The surface this nanobody covers on its target, a DUF4258 domain-containing protein from Cyanophyceae, is a patch of strands rich in hydrophobic and aromatic side chains. Helices add several positive charges, and a loop supplies a negative one.

Target sequence: MQEVSYNPVHCIRQTEEPEILVNFILSHHAEEKIIQRQISLKILQDILNNPEQILEEDGLKVYQGTFVAINNKTYLLRIYINDLVEPQKIVTLYVTSKLRKYRQLSNES

Starting nanobody: QLQLVESGGGLVQAGGSMRLSCAASRNIDGYFVGWHRQAPGKQRELVAKILADFTYYADSVKGRFTISRDNTKNTVYLQMNSLKVEDTAVYYCAAVDIKNDESYWGQGTQVTVSS

Backbone model:
């Protein structure tokens, strides 16, 4: 039912529903993080569709990729996904500037 | 820095129920919070863990134990039903920060299941 939502006030502001992400839904927690950190839904979609890496941590998949912010700095978006449900659910996400740490850790075992 | 305090342990008859609580000293958003247990002479094992609405359970407790959280109280619960003698252990609450892998542990609470 979350794909059928209201937004009678403003047509362009129907983005709070997870339907706009192909094959993924947002948990309530992930929605709060997107708003709090002002993460672009386009950047989120781009990284979900073409992640630089997909890792596994504690039973969750982690899709990650870089983007360039308006301050010309490069950041890494890390997206925790429960792929054991359909549609797959974005559990949480965060942004970090510590790019070398996470790219190098993908080879650690 | 992050303190975890377990409560709710004790003696219970097999087939009974018990709820453990893990109270955190501050917000646990962004932490995997979970329960581990250690029986005498055994290695410590993961029982259950939770991150946001994602939960995970060891096979030995699936269908009998339920982990949940109350964000307004910074508390994680383990509801244990249909208890077996094999569930007897010290139960530890642990929290792991997903951003830096720092972990914090409680002091543990004894659960004893009598037949």
């Amino acid at each position: 039912m979350q794909e059928v939502s209201y937004n009678p006030v403003h047509c362009i502001r129907q983005t709070e529903e997870p339907e706009i992400l192909v094959n993924f839904i947002l948990s309530h927690h992930a929605e709060e993080k997107i708003i709090q950190r002002q993460i672009s839904l386009k950047i989120l979609q781009d990284i979900l569709n073409n992640p630089e890496q997909i890792l596994e941590e504690d039973g969750l998949k982690v899709y990650q990729g870089t983007f360039v912010a308006i301050n010309n700095k490069t950041y890494l978006l890390r997206i925790y996904i429960n792929d054991l449900v359909e549609p797959q659910k974005i559990v949480t996400l965060y942004v970090t500037s510590k790019l070398r740490k996470y790219r190098q850790l993908s080879n650690e075992s | 820095q992050l303190q975890l305090v377990e409560s709710g342990g004790g003696l219970v008859q097999a087939g009974g129920s018990m709820r453990l609580s893990c109270a955190a000293s501050r917000n646990i958003d962004g932490y995997f919070v979970g329960w581990h247990r250690q029986a005498p002479g055994k290695q410590r094992e993961l029982v259950a863990k939770i991150l946001a609405d994602f939960t995970y359970y060891a096979d030995s407790v699936k269908g009998r134990f339920t982990i949940s959280r109350d964000n307004t109280k910074n508390t994680v619960y383990l509801q244990m039903n249909s208890l077996k003698v094999e569930d007897t252990a010290v139960y530890y609450c642990a929290a792991v920060d997903i951003k830096n892998d720092e972990s914090y542990w409680g002091q543990g609470t004894q659960v004893t299941v009598s037949s």

Every structure and binding verdict here is computed, not measured. Numbering runs sequentially along each chain, with no antibody scheme. Each candidate is built on the best design so far, called the reference. Swapped residues are always the binder's, and the partners they touch are the target's.

The first candidate pairs A52→T in CDR2, where alanine rests against H29, with I98→F in CDR3, where isoleucine lies against Y80 and Y94. The pair leaves the binder's predicted hold looser than the reference's. No reliable bound structure emerges, so crowding by the larger side chains is only a guess.

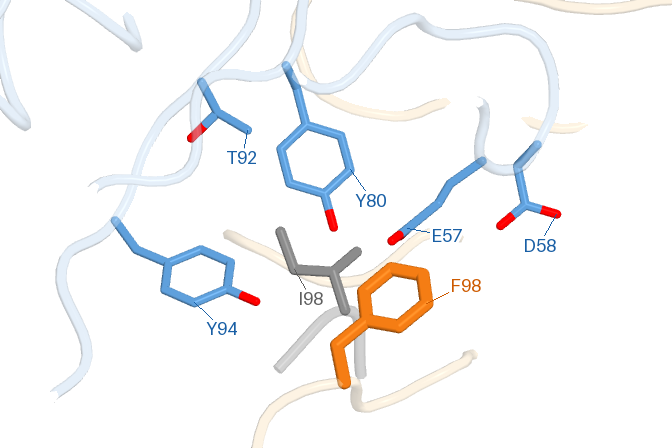
I98→F laid onto the reference's pose near target Y80 and Y94, with the old side chain gray, the new one orange and target residues blue. Only one of the repeated predictions is pictured each time, with dashes for its possible hydrogen bonds; only those that persist from model to model count as bonds in the text.

Next come F32→I, F54→T and N100→F. In CDR1, F32 touches D58 and L60; in CDR2, F54 covers G59, L60, N82 and V91; in CDR3, N100 grazes K101. Judged against the reference, the trio confers greatly diminished predicted binding. The binder cannot be placed with confidence, but giving up both rings around target L60 is a plausible cause.

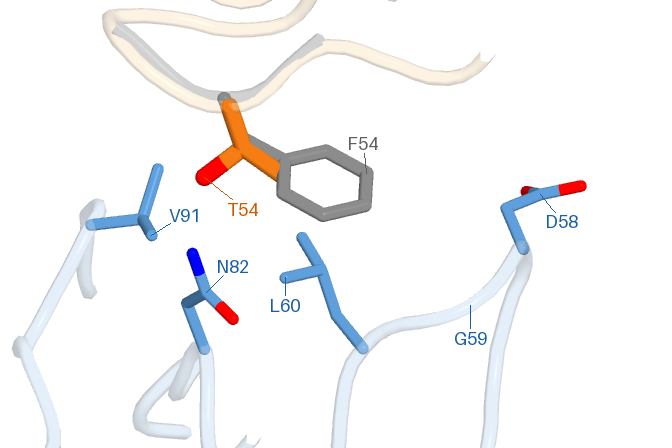
F54→T laid onto the reference's pose, near target L60, N82 and V91.

Another candidate combines F32→P, K49→E and I98→F. Both F32 and CDR2's K49 touch D58, the lysine through a salt bridge, while I98 meets Y80 and Y94. Here's the takeaway: predicted binding deteriorates. The pose is uncertain, though glutamate could repel target D58 and proline could distort the binder's backbone.

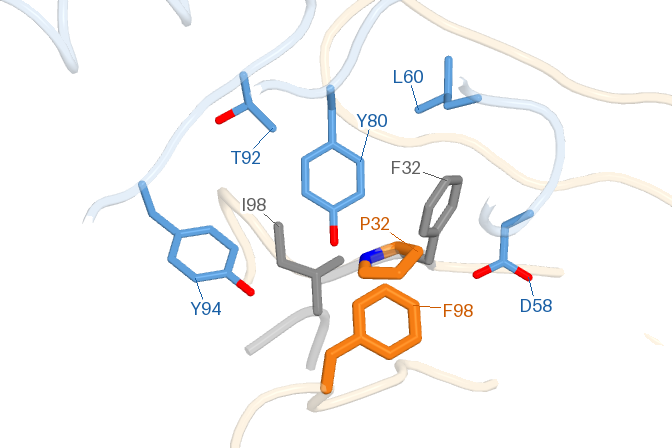
I98→F and F32→P laid onto the reference's pose, near target D58, L60, Y80 and Y94.

D53→S and K99→V remove charges. D53 in CDR2 pairs with K89, while K99 in CDR3 lies on Y94, near R37, and makes backbone hydrogen bonds to K101 and Y102. These swaps leave the modelled hold far looser. Without a trustworthy structure, the lost salt bridge is just one suspect.

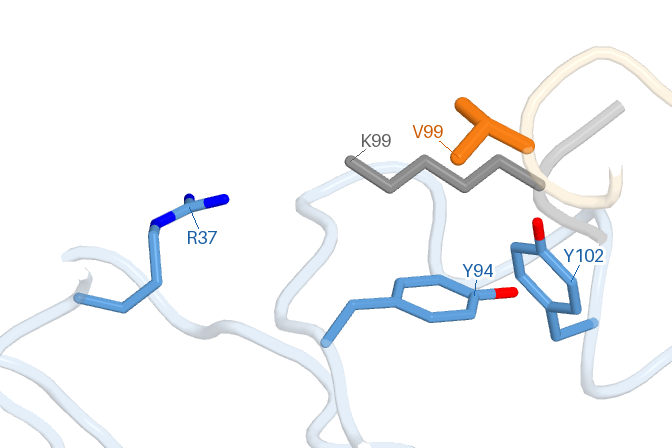
K99→V laid onto the reference's pose, near target R37, Y94 and Y102.

K99→E, on its own, reverses the charge of that lysine beside target Y94 and R37. Judged against the reference, it confers improved predicted binding. The glutamate keeps the Y94 contact and forms salt bridges with K33 and R37, while binder D101 gains one with target K101. Turning repulsion into attraction is the likely reason, and E99 joins the reference.

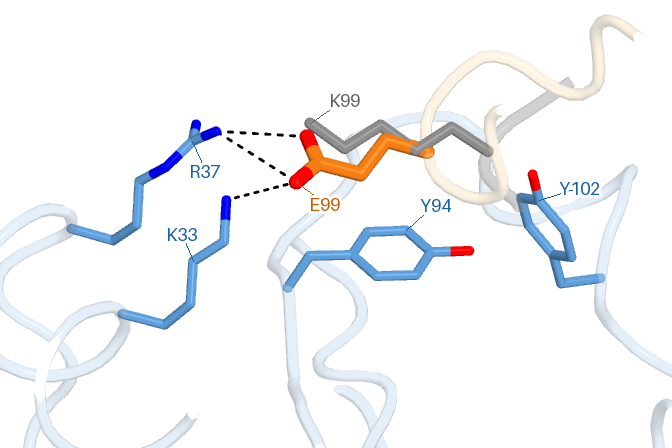
K99→E with target K33, R37, Y94 and Y102.

A52→G, E99→D and N100→S each trim a side chain. A52 touches H29, E99 reaches K33, R37 and Y94, and N100 skims K98. The takeaway: computed binding deteriorates sharply. Aspartate keeps both salt bridges but loses Y94, and neither G52 nor S100 has a steady partner. Matching charges may not make up for lost packing, though no single swap can be blamed.

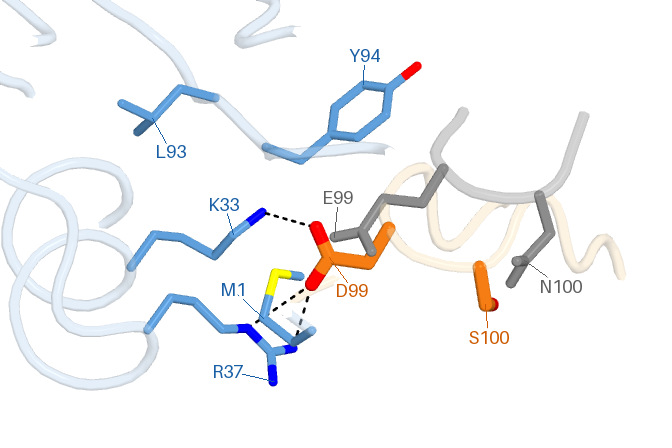
E99→D and N100→S with target K33, R37 and Y94.

V96→K and D101→R make CDR3 more positive. V96 has no lasting contact, and binder D101 pairs with target K101. Together the swaps leave the predicted hold tighter, and both enter the reference. K96 forms a salt bridge with D58, while R101 forms one with E57 and leans on L105, despite the like charge of nearby R78. Binder E99 loses its bridge to K33, but engaging the target's acidic stretch seems to outweigh that.

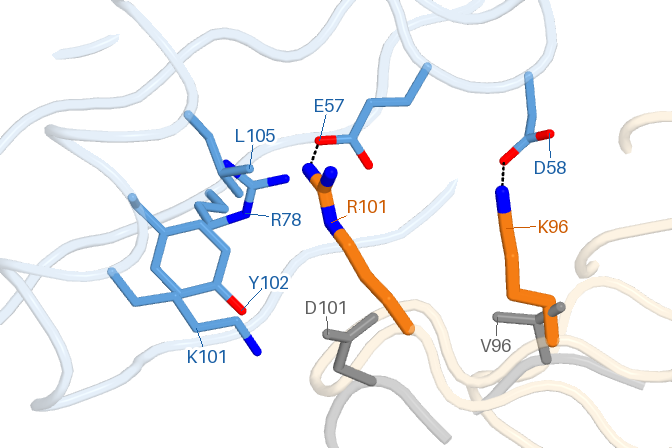
D101→R and V96→K with target E57, D58, R78, K101 and L105.

D29→E and N100→L follow. In CDR1, D29 hydrogen-bonds to target H29 and pairs with K33, whereas N100 only brushes K101. Judged against the reference, they confer essentially no change in predicted binding, and neither is kept. E29 loses both interactions and sits near the like-charged E32, while L100 stays peripheral. The contacts don't explain why this costs so little.

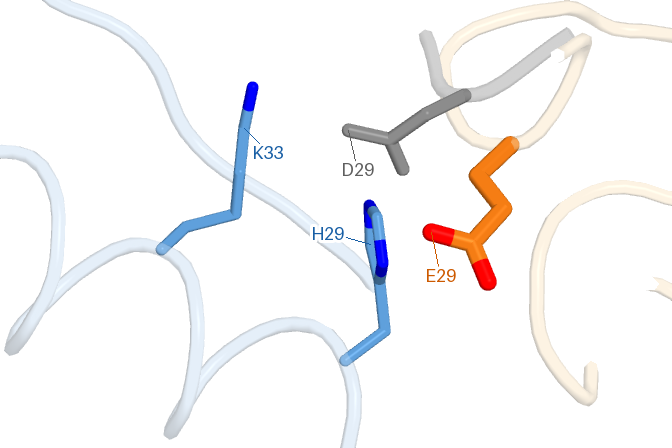
D29→E with target H29 and K33.

A52→I and F54→Y enlarge CDR2 side chains, the alanine on H29 and the phenylalanine on L60, N82 and V91. Here's the takeaway: modelled binding improves, and both swaps carry forward. Isoleucine reaches V91 as well as H29, and tyrosine keeps the old ring's partners. The added hydrophobic contact may be what helps, even as binder D29 loses its salt bridge to K33.

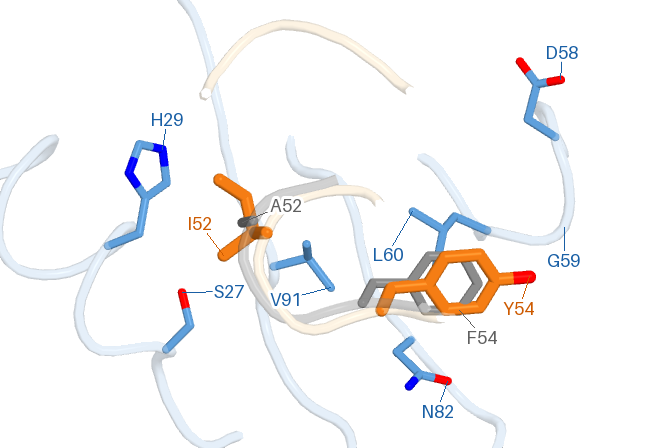
F54→Y and A52→I with target H29, L60, N82 and V91.

The next candidate has G30→Q, at a CDR1 glycine with no stable partner, and Y54→F, at the ring over L60, N82 and V91. This leaves the expected hold about as it was, so the reference stands. Glutamine finds nothing steady to touch, and phenylalanine covers the same patch plus G59, suggesting that the hydroxyl matters little.

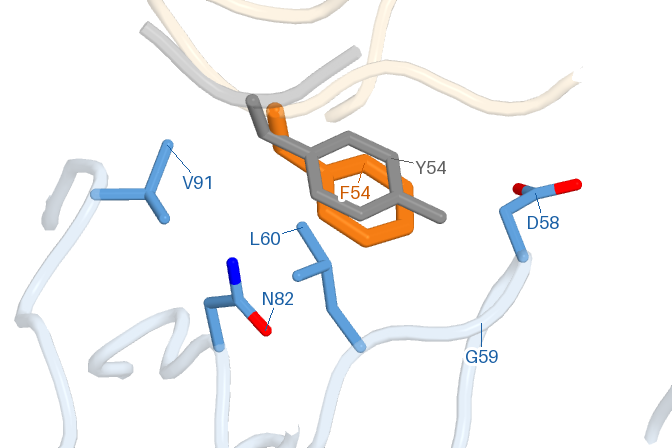
Y54→F with target G59, L60, N82 and V91.

I52→W, Y54→N and E99→S alter the isoleucine on H29 and V91, the ring over L60, N82 and V91, and the glutamate on Y94. Set against the reference, they confer much weaker computed binding. There is no dependable pose to inspect, and excess bulk, a missing ring or a missing charge could each contribute.

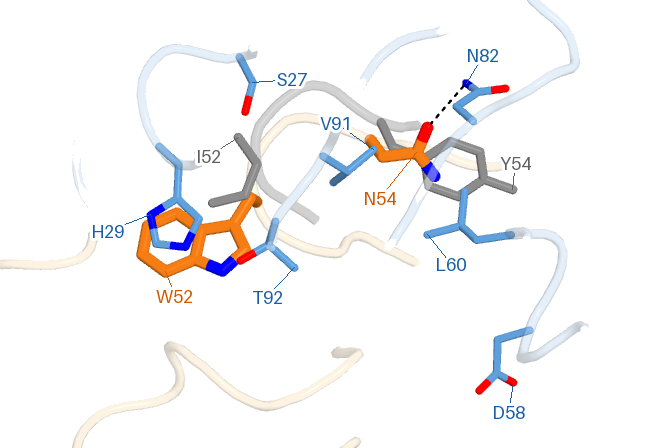
Y54→N and I52→W laid onto the reference's pose, near target H29, L60, N82 and V91.

L51→I reshapes a CDR2 leucine that rests on V91, and Y54→W expands the ring on L60, N82 and V91. The takeaway here: predicted binding holds steady, and the reference is unchanged. I51 only skims L60, V91 and T92, while tryptophan keeps tyrosine's partners and adds G59. That patch apparently has room for a bigger aromatic.

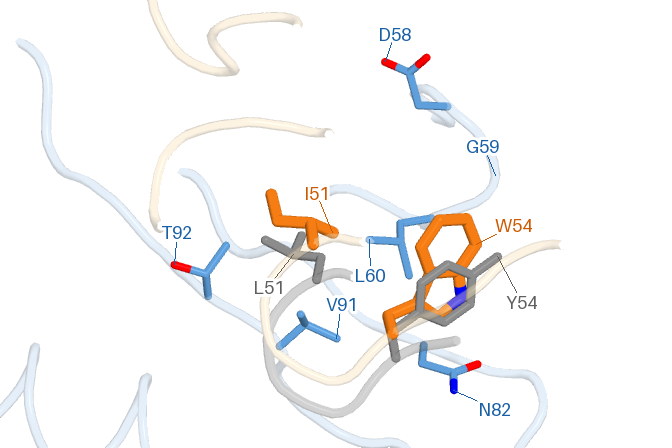
Y54→W and L51→I with target L60, N82, V91 and T92.

I52→A, alone, shortens the side chain touching H29 and V91. It leaves the predicted hold looser than the reference's. Alanine retains H29 but cannot reach V91, which supports the idea that isoleucine's extra packing is useful in this setting.

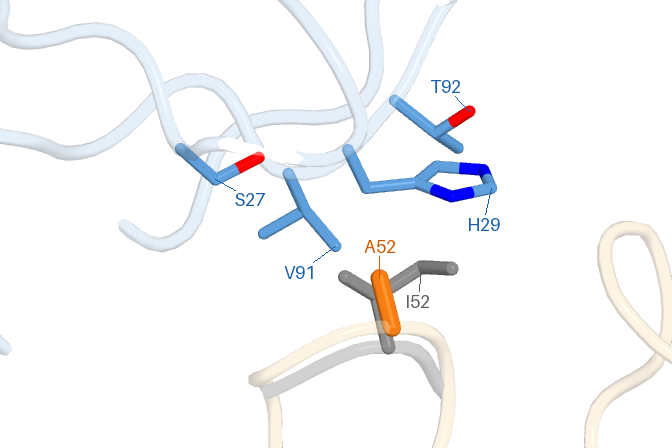
I52→A with target S27, H29, V91 and T92.

Y54→F, also alone, takes the hydroxyl off the ring against L60, N82 and V91. Judged against the reference, it confers no real change in modelled binding, and tyrosine stays. Phenylalanine again adds G59, while binder K49 loses a hydrogen bond to the backbone of D58. The ring itself seems to do the work.

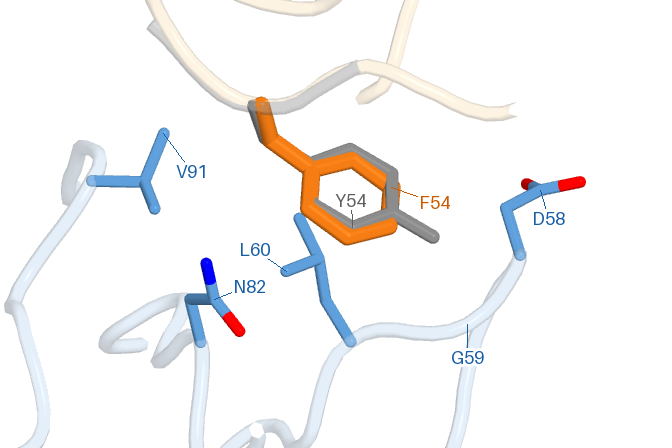
Y54→F with target D58, G59, L60, N82 and V91.

Now D53→S accompanies Y54→F, changing the aspartate paired with K89 as well as the ring over L60. Here's the takeaway: predicted binding deteriorates. Serine merely grazes K89 and V91, while phenylalanine sits as before. Since Y54→F alone is neutral, the loss points to the missing salt bridge.

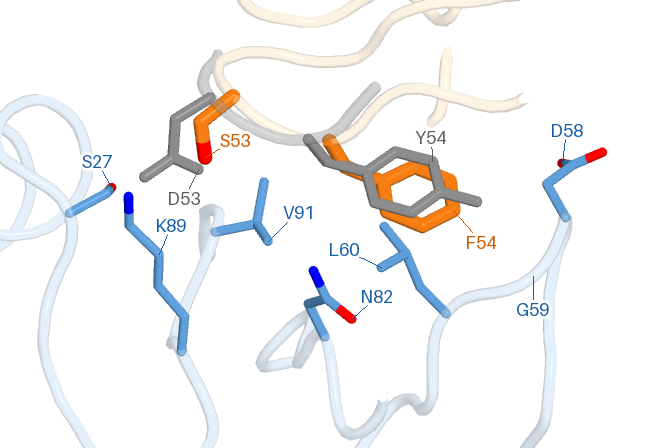
Y54→F and D53→S with target L60, N82, K89 and V91.

D53→S, Y54→L and R101→Y replace the partner of K89, the ring on L60, N82 and V91, and the partner of E57. They leave the computed hold far looser. No convincing pose results, but removing salt bridges and an aromatic ring at once probably strips away too much.

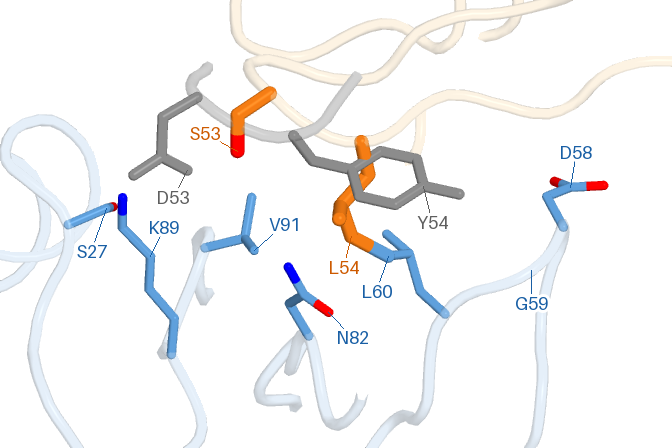
Y54→L and D53→S laid onto the reference's pose, near target L60, N82, K89 and V91.

Another candidate brings together G30→Q, I52→A and R101→N. G30 has no steady contact, I52 touches H29 and V91, and R101 pairs with E57 while sitting near R78. Judged against the reference, the combination confers improved predicted binding, and all three swaps are kept.

Q30 now hydrogen-bonds to H29, T92 and the backbone of L93, and nestles against K33 and T92. A52 touches only H29, N101 has no stable partner, and binder D29 regains its salt bridge to K33. Glutamine made no steady contact when I52 was present, so alanine may open space for it, although no candidate separates this from the change at binder position 101.

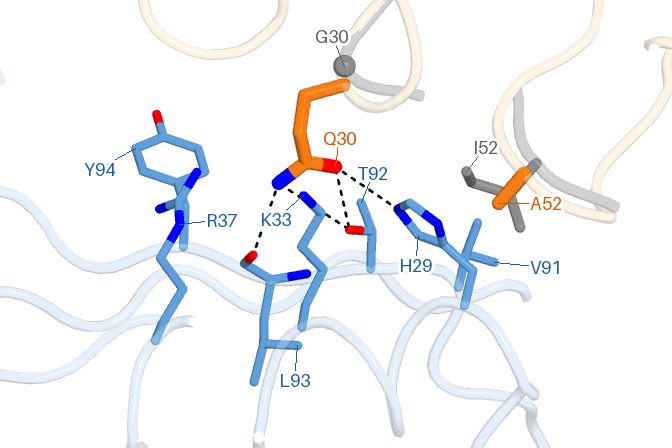
G30→Q and I52→A with target H29, K33, V91, T92 and L93.

L51→F puts a ring in place of the leucine that now lies against V91 and T92. The takeaway: modelled binding deteriorates steeply, and leucine stays. Phenylalanine keeps both partners and adds H29, but binder Q30 loses its hydrogen bonds to H29 and T92 and its packing against T92. The ring probably crowds the glutamine out.

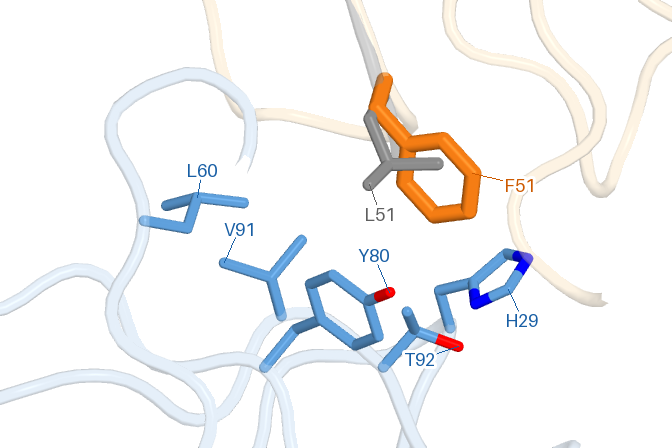
L51→F with target H29, V91 and T92.

The best design overall therefore carries G30→Q, F54→Y, V96→K, K99→E and D101→N relative to the start. It is predicted to bind far better, with a confidently modelled interface.

Final sequence: QLQLVESGGGLVQAGGSMRLSCAASRNIDQYFVGWHRQAPGKQRELVAKILADYTYYADSVKGRFTISRDNTKNTVYLQMNSLKVEDTAVYYCAAKDIENNESYWGQGTQVTVSS

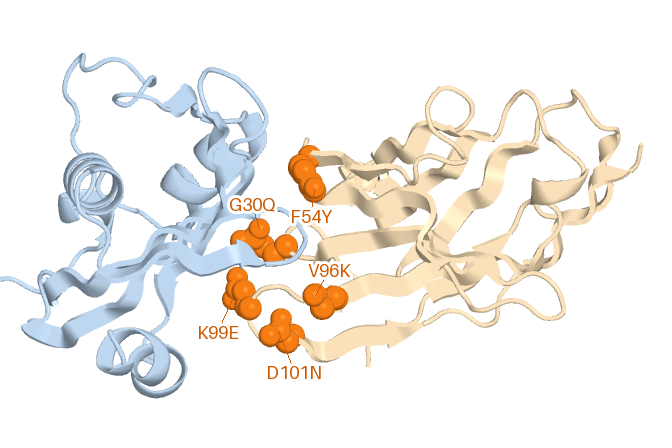
The whole final complex, with the target pale blue, the binder pale orange and side chains that differ from the start as orange spheres.

The predictions favor a binder with a hydrophobic center and matched charges around it. Over the target's strands, that means an aromatic ring at binder position 54, where phenylalanine, tyrosine and tryptophan all appear to serve, supported by binder F32, L51 and I98. Around these, they favor aspartate at 53 for target K89, glutamate at 99 for target R37 and Y94, and lysines at 49 and 96 for target D58, though neither lysine is tested alone.

Near target H29 and T92, the favored arrangement is glutamine at binder position 30 with a small alanine at 52; with glycine at 30, isoleucine at 52 does better. The predictions argue against a positive charge at 99, losing the acid at 53 and a bulky ring at 51. Less directly, since other swaps always came along, they also argue against a non-aromatic side chain at 54.